# Substitutions in a minibinder against Mycobacteroides polyketide cyclase

The target was a polyketide cyclase from Mycobacteroides, possibly a single domain of it.

Target sequence: MNQVERRASGSRVEALFRRPGAKNTAVQPLWYAETESVIAAPRGDVWQTIVDVHGWPRWGNFLPFRSRGPLVEGVAMALGFGRRGWIVVPLARWLVVRHADTLCWGGGIPGLHIRHWVMLEEIAPDVVRVRHGEGVQGAVARVLPGFLRRPYGAILGLVVNRGLERRFRPHVTG

Starting binder: SKEMDEAIKEFAIEFAASVKDNLTPEEIEEAMRMLRKGIKQTKGFIKAKSSSKGKAMKTAVAIAKAYLTFYQQLLKELQ

Predicted complex (target, then binder):
């Protein structure tokens, strides 16, 4: 089993890689990195920010999504900077769109299934844990060293966390 | 490819701008330390595995080369 960078609720992450009808009992190699932030705001407001996928750059994040249609499961999408950015992840789609709970996207090639996610957990009234991460599963994941993605995952996580924190920071002093 | 390398560099430049806009100087210094370590480890992996014959390992090396380009450009922008 490939090691994760930080141990969290692995069952929610593992579920993002499950495919309907899979009967293979052998565990496919899975490697992921995840960070989190705690946001003092209603779960619905945090969700509205997350699913405004073309608006992410406006709250200080760099991930300009381009969706080929409405935000529903199966719709094609990409991360894009100019023309070249559209080829970073082949066959990328919105994979999970579960209201106020989970946004997951990704794609892949044979032997490498790629997933990115944002998952919400209400930990108290109007206090939301936002988990965001990226992972890969498949035969190629077996030979990818864990250190390869670690700087990207950690730095991206911090950038997203600070952007969300800033967006939901109240103007009230004190 | 040349087109892929340029796309990765454009992505790294945008990513660096976000790092500078969102992280403290202390967090940026830690990111730079992580990048230096990651670059060294990634170069080592590529050197050790670039002659591999397996399809999965060839794919992994190609992915590592893309990350190396990304990390090198990102570090350059943050320095």
């Amino acid at each position: 089993m490939n090691q994760v960078e930080r141990r969290a609720s692995g069952s929610r992450v593992e579920a993002l890689f499950r495919r309907p009808g899979a009967k293979n009992t052998a565990v496919q190699p899975l490697w992921y990195a995840e960070t989190e932030s705690v946001i003092a705001a209603p779960r619905g407001d945090v969700w509205q920010t997350i699913v405004d996928v073309h608006g992410w750059p406006r709250w200080g994040n760099f991930l300009p999504f381009r969706s080929r249609g409405p935000l529903v499961e199966g719709v094609a999408m990409a991360l894009g900077f100019g023309r070249r950015g559209w080829i970073v992840v082949p066959l990328a789609r919105w994979l999970v769109v579960r209201h106020a709970d989970t946004l997951c996207w990704g794609g892949g090639i044979p032997g490498l299934h790629i997933r990115h996610w944002v998952m919400l957990e209400e930990i108290a009234p109007d206090v939301v844990r936002v988990r965001h991460g990226e992972g890969v599963q498949g035969a190629v994941a077996r030979v990818l060293p864990g250190f390869l993605r670690r700087p990207y995952g950690a730095i991206l996580g911090l950038v997203v966390n600070r952007g969300l924190e800033r967006r939901f920071r109240p103007h009230v002093t004190g | 490819s040349k087109e892929m390398d340029e796309a990765i560099k454009e992505f790294a430049i945008e990513f660096a701008a976000s790092v500078k806009d969102n992280l403290t100087p202390e967090e940026i210094e830690e990111a730079m330390r992580m990048l230096r370590k990651g670059i060294k480890q990634t170069k080592g992996f590529i050197k050790a595995k670039s002659s591999s014959k397996g399809k999965a390992m060839k794919t992994a090396v190609a992915i590592a080369k893309a990350y190396l380009t990304f990390y090198q450009q990102l570090l350059k922008e943050l320095q």

All structures and effects described here were computed for the interface of a modelled complex, and none was measured.

## Around the target's Arg162 and Val159

The first candidate was E6L/E27R/A56S/Y67R. In the starting binder, Glu6 grazed the target's Arg84, Glu27 formed a salt bridge with its Arg162, and Ala56 rested on its Val140. The binder's Tyr67 lay against target Leu148, Arg149 and Tyr152, hydrogen bonding to Arg149. The combination was predicted to destabilize the complex. Leu6 reached Arg84, but Arg27 lost the bridge, Ser56 made only faint contact, and Arg67 brought positive charge beside Arg149. That repulsion and the missing ring were plausible causes, though neither was isolated.

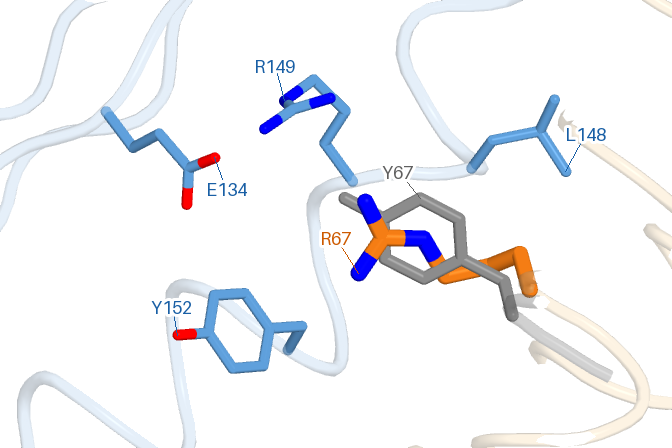
Y67R beside target Leu148, Arg149 and Tyr152, with the old side chain gray, the new one orange and the target's residues blue. Here and below, any dashes link polar atoms that lie close in one sampled model; only those that persist from model to model count as bonds in the text.

V19E changed a helix 1 valine that only brushed the target's Ile155 and Val159. The result was a large predicted loss. Glu19 hydrogen bonded to target Asn61, the binder shifted, and its Phe15 left target Phe62 while gaining Val159. A carboxylate was probably too costly beside this hydrophobic surface, even with a polar partner available.

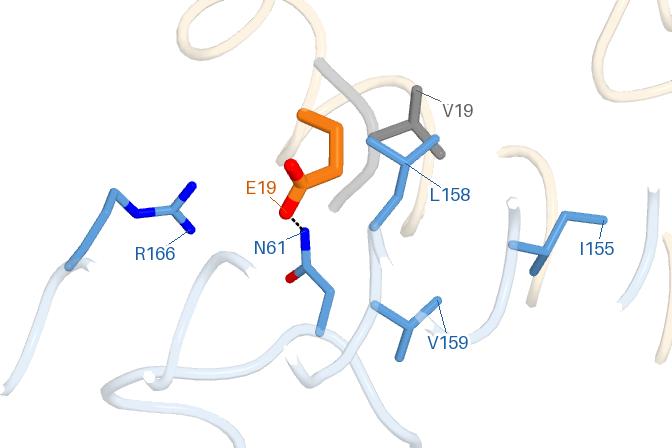
V19E with target Asn61, Ile155, Leu158, Val159 and Arg166.

E27W replaced the helix 2 glutamate that paired with the target's Arg162. It was predicted to impair binding. Trp27 leaned on target Leu158 instead, and the binder's Met4, Ala7 and Asn22 each lost a contact. Either the missing salt bridge or the bulk of the indole could have been responsible.

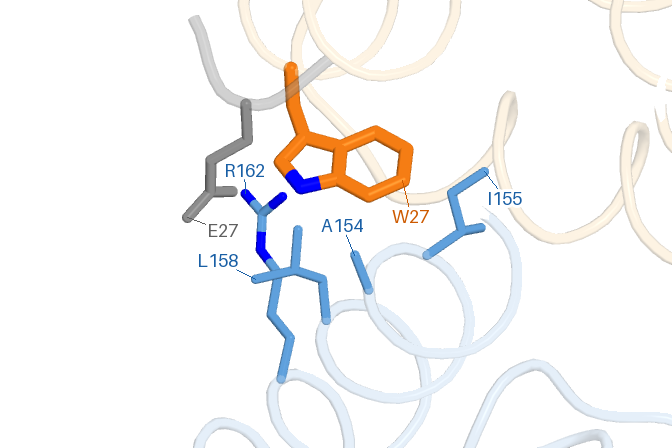
E27W with target Ala154, Ile155, Leu158 and Arg162.

In L23Y/Q41V, the binder's loop residue Leu23 had sat against target Leu158 and Val159, and its helix 2 residue Gln41 against target Phe147. The pair was predicted to destabilize the complex severely. Val41 kept its partner, while Tyr23 hydrogen bonded to the Leu158 backbone and traded Val159 for Arg162. The binder moved, breaking the salt bridge from its Glu10 to target Arg84. The larger ring may have forced that movement, although valine could also have contributed.

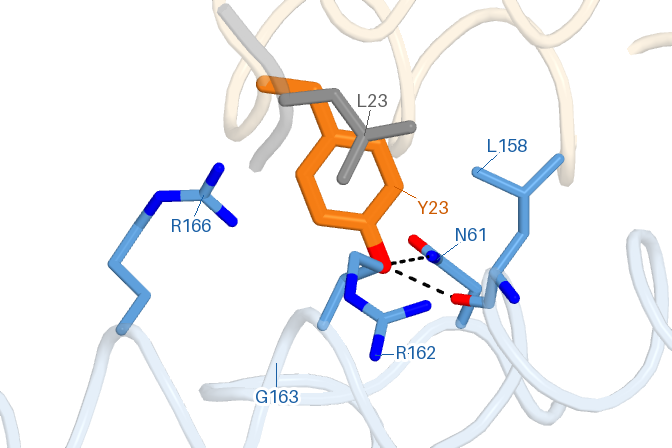
L23Y near target Leu158, Arg162 and Arg166, with the old binder superimposed on the new pose.

E6L/E27A again altered the binder's glutamates beside target Arg84 and Arg162. Predicted binding was essentially unchanged, so the starting sequence remained the working design. Leu6 lay against Arg84, and Ala27 had no lasting partner. Unless leucine was compensating, the salt bridge was dispensable, which suggested that tryptophan's size had been part of its problem.

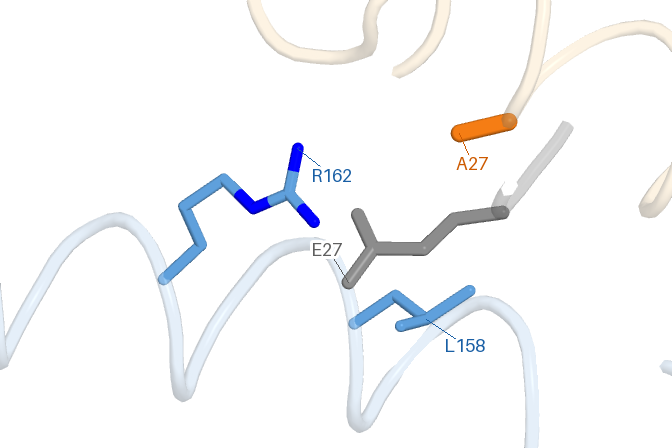
E27A with target Leu158 and Arg162.

## Along the target's Arg84 and Leu148

The next candidate, A7P/E10D/M57Q/F70Y, altered helices 1 and 3. The binder's Ala7 and Glu10 had met target Arg84, the latter through a salt bridge, while its Met57 touched target Val143 and its Phe70 touched target Tyr152. A large predicted loss followed. Asp10, Gln57 and Tyr70 all kept their partners, and Pro7 moved to target Ile87. The binder's Phe15 also lost target Phe62. These contacts explained little, but proline lacks a backbone NH and may have distorted helix 1.

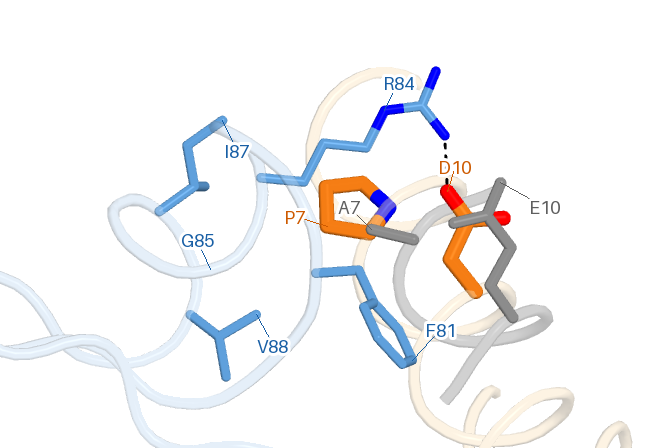
A7P and E10D with target Phe81, Arg84 and Ile87.

T42D changed a helix 2 threonine that rested against the target's Leu148. On its own, it was predicted to impair binding greatly. Asp42 hardly reached Leu148, and the binder's Tyr67 lost hold of that leucine too. The likely reason was that aspartate removed a methyl group and placed a charge against a nonpolar patch.

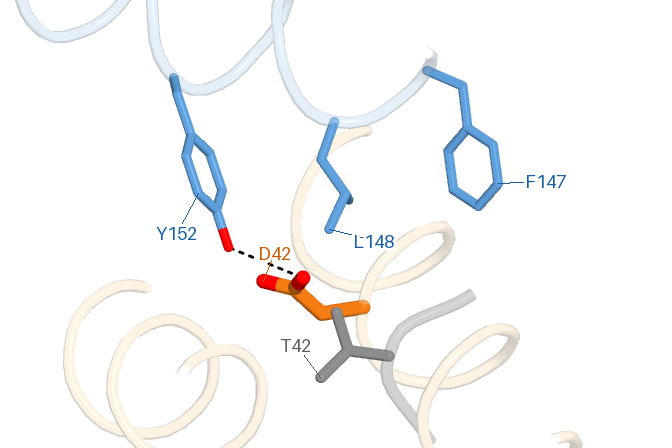
T42D with target Phe147, Leu148 and Tyr152.

E27Q/Y71I changed the binder's partner for target Arg162 together with a helix 3 tyrosine. That tyrosine had hydrogen bonded to the backbone of target Leu148 and Tyr152 and lain against Pro151 and Tyr152. This candidate was predicted to destabilize the complex. Gln27 only skimmed target Leu158 and Arg162, and Ile71 made no persistent contact. Since alanine had been tolerated at position 27, the loss of tyrosine's reach and hydroxyl seemed the likelier cause.

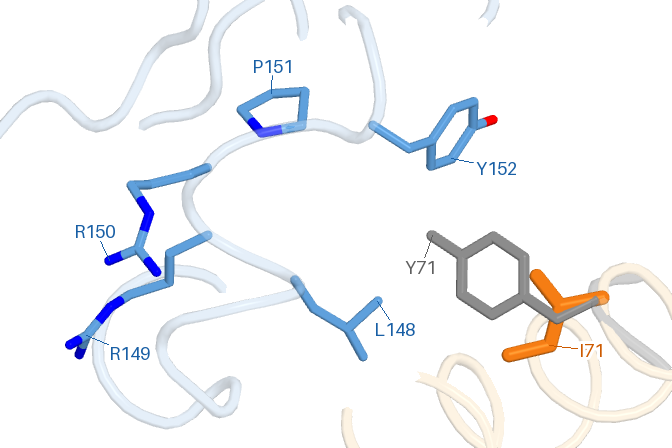
Y71I with target Leu148, Pro151 and Tyr152.

E14R/L35Y/T42R/I63T involved all three helices. The binder's Glu14, Leu35, Thr42 and Ile63 had touched target Phe81, Ile155, Leu148 and Leu144, respectively. The predicted loss was large. Arg14 and Tyr35 made only marginal contacts, Thr63 switched to Leu148, and Arg42 turned to target Phe147, hydrogen bonding to its backbone. No single substitution could be blamed, but the result fitted the idea that position 42 disfavored charge of either sign.

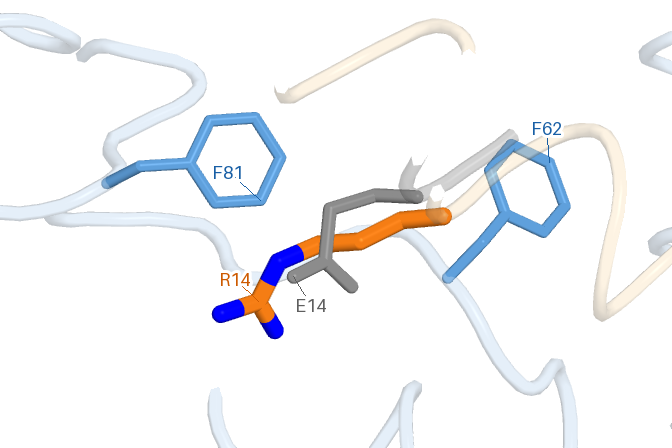
E14R with target Phe62 and Phe81.

## Beside the target's Val140 and Ala154

A56N enlarged a helix 3 alanine that sat on the target's Val140. It was predicted to stabilize the complex, and this candidate became the working design. Asn56 kept Val140 and extended to target Ala139. No new hydrogen bond appeared, so the benefit probably came from a slightly longer side chain covering more surface.

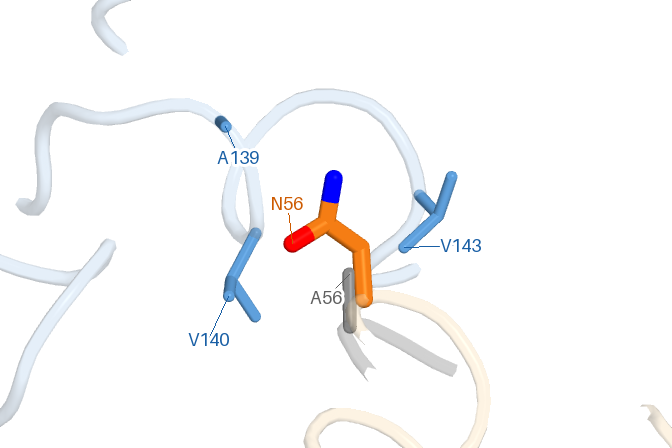
A56N with target Ala139, Val140 and Val143.

A17K/M34L paired a helix 1 alanine that had no regular target contact with a helix 2 methionine that touched target Ala154. It gave a predicted gain, and both substitutions were carried forward. Lys17 still lacked a steady partner, and Leu34 only grazed target Pro151 and Ala154. The binder's Tyr67 settled against target Tyr152, while its Met4 and Ala7 lost contacts. These changes offered no clear explanation.

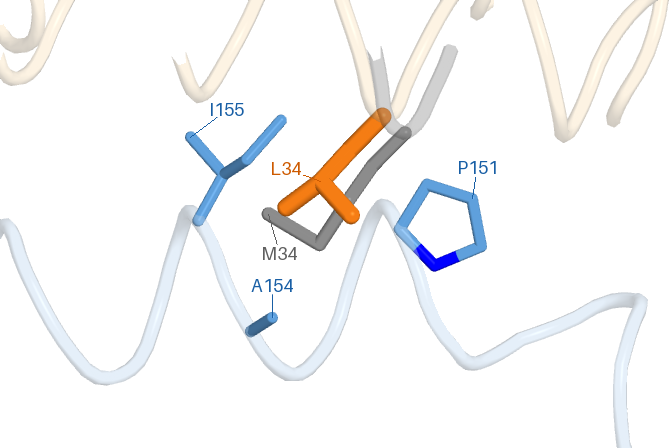
M34L with target Pro151, Ala154 and Ile155.

## Near the target's Arg166 and Phe147

In N22L/F45W, the binder's Asn22, at the end of helix 1, had hydrogen bonded to target Arg166. Its Phe45, in helix 2, had covered target Pro145 and Phe147. The pair was predicted to leave binding about the same and was not kept. Leu22 nestled among target Gly60, Val159, Arg162, Gly163 and Arg166, the binder's Asp21 formed a salt bridge with Arg166, and Trp45 kept the old contacts. The added packing may have been offset by the lost hydrogen bonds or the larger ring.

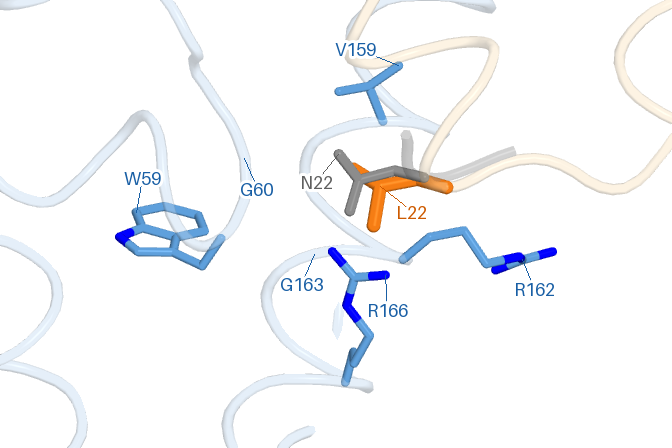
N22L with target Gly60, Val159, Arg162, Gly163 and Arg166.

N22D/L34V/F45V/N56W revisited the binder's Asn22 by target Arg166, Leu34 near target Pro151 and Ala154, Phe45 over target Pro145 and Phe147, and Asn56 on target Ala139 and Val140. It was predicted to impair binding sharply. Both valines touched the same partners, and Trp56 added target Gly111. Asp22, however, lost the hydrogen bonds and formed no salt bridge with Arg166, while the binder's Leu23 lost target Val159. Charge in a partly nonpolar hollow was one possible cause, and crowding by tryptophan another.

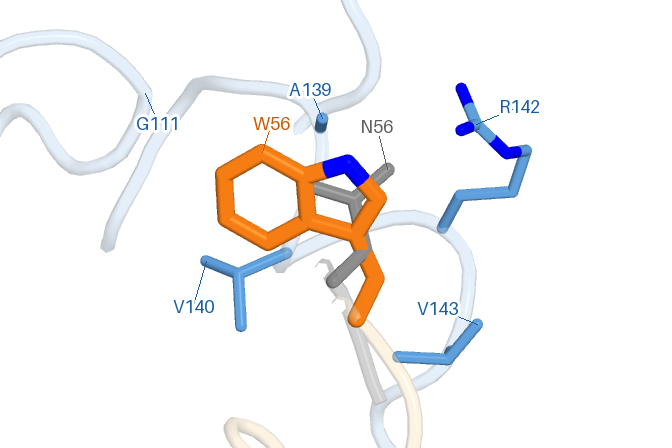
N56W with target Gly111, Ala139, Val140 and Val143.

E27L/F45H changed the binder's Glu27, which now touched target Leu158 as well as Arg162, and its Phe45, which lay over target Pro145 and Phe147. The outcome was a predicted loss. Leu27 rested against Arg162 without a salt bridge, and His45 retained both neighbors. A polar ring may have suited that hydrophobic patch less well, but its effect could not be separated from leucine's.

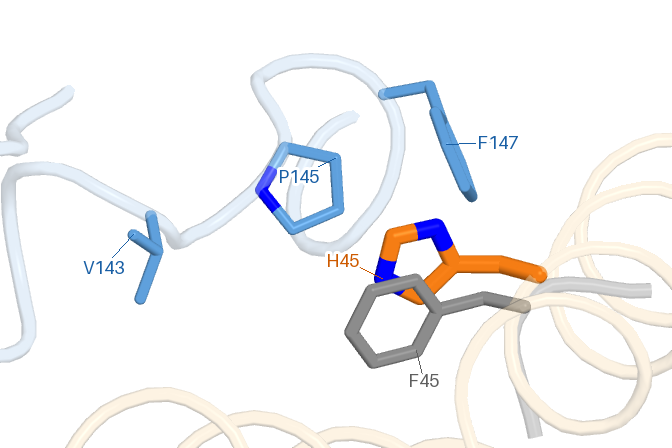
F45H with target Val143, Pro145 and Phe147.

The candidate E10A/F15Q/N22L/L34M altered the binder's Glu10, salt bridged to target Arg84, and its Phe15, which lay against target Phe62, Ile155 and Leu156. It also changed the binder's Asn22, bonded to target Arg166, and Leu34, loosely beside target Pro151 and Ala154. The set was predicted to improve binding and became the working design.

Ala10 had no stable contact, and Gln15 kept only Leu156. Leu22 filled the same hollow as before, and the restored Met34 met target Met1, Pro151 and Ala154. The binder's Phe11 gained target Tyr152 and Leu156, and its Ser18 hydrogen bonded to the Phe62 backbone. A smaller residue at position 15 may have let helix 1 sit better. Leu22 could not take the credit by itself, having appeared earlier in a neutral pair.

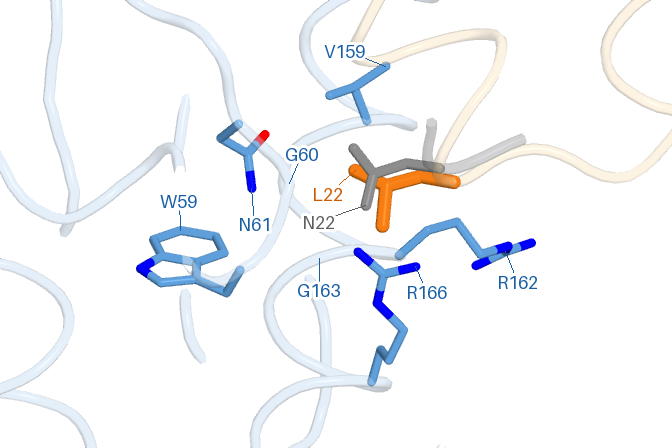
N22L with target Gly60, Asn61, Val159, Arg162, Gly163 and Arg166.

I8L/E27R/A31V/F45M began from a binder whose Ile8 had no consistent target contact. Its Glu27 met target Leu158 and Arg162, its Ala31 target Ile155, and its Phe45 target Pro145 and Leu148. The substitutions were predicted to destabilize the complex greatly. Leu8 stayed unengaged, Val31 kept Ile155, and Met45 traded Leu148 for target Phe147. Arg27 put like charge next to Arg162, and the binder's Phe11 and Gln15 both lost target Leu156. Repulsion, perhaps with crowding at position 31, could have unseated helix 1.

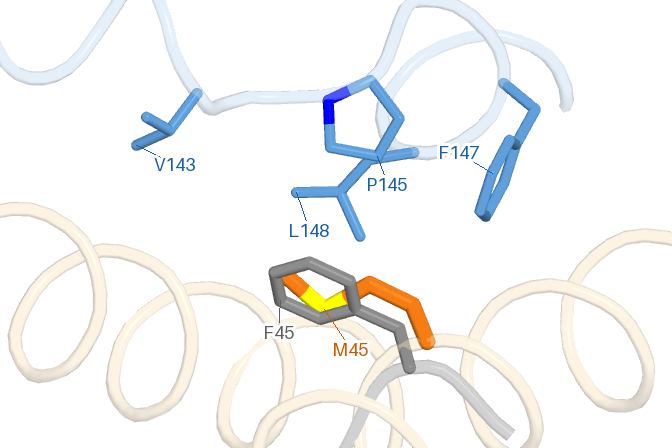
F45M with target Val143, Pro145, Phe147 and Leu148.

## The interface as a whole

The best design carried E10A/F15Q/A17K/N22L/A56N, with position 34 back to methionine. It showed a large predicted gain over the start, and its interface was modelled with confidence.

Final binder: SKEMDEAIKAFAIEQAKSVKDLLTPEEIEEAMRMLRKGIKQTKGFIKAKSSSKGKNMKTAVAIAKAYLTFYQQLLKELQ

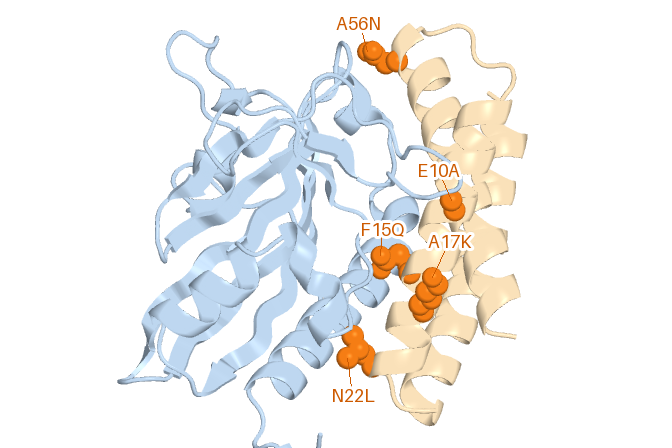
The final complex, with the target pale blue, the binder pale orange and side chains that differ from the start as orange spheres.

The predictions favored a mostly nonpolar binder face over the target's stretch from Ala139 to Val159. The binder's Phe11, Tyr67, Phe70 and Tyr71 supplied rings around target Tyr152, with Tyr71 also bonding to the backbone. Its Leu23, Ala31, Met34 and Leu35 lined the target helix from Pro151 to Leu158. Compact, uncharged Thr42 and aromatic Phe45 on the binder covered target Leu148 and Pro145.

Toward the edges, the models favored a modest side chain such as asparagine at binder position 56, the only substitution that gave a predicted gain alone. Leucine at 22 and glutamine at 15 were favored as part of a set. The binder's Ser18 bonded to the backbone of target Gly60 and Phe62, and its Asp21 and Glu27 paired with target Arg166 and Arg162, although the latter bridge looked optional. The bridge to target Arg84 was not needed in the final design.

The clearest predicted liabilities were acidic residues at binder positions 19 and 42 and tryptophan at 27. Combined substitutions also argued, less firmly, against arginine facing the target's arginines, proline within helix 1, a bulky ring at 23, and removing either helix 3 tyrosine at 67 or 71.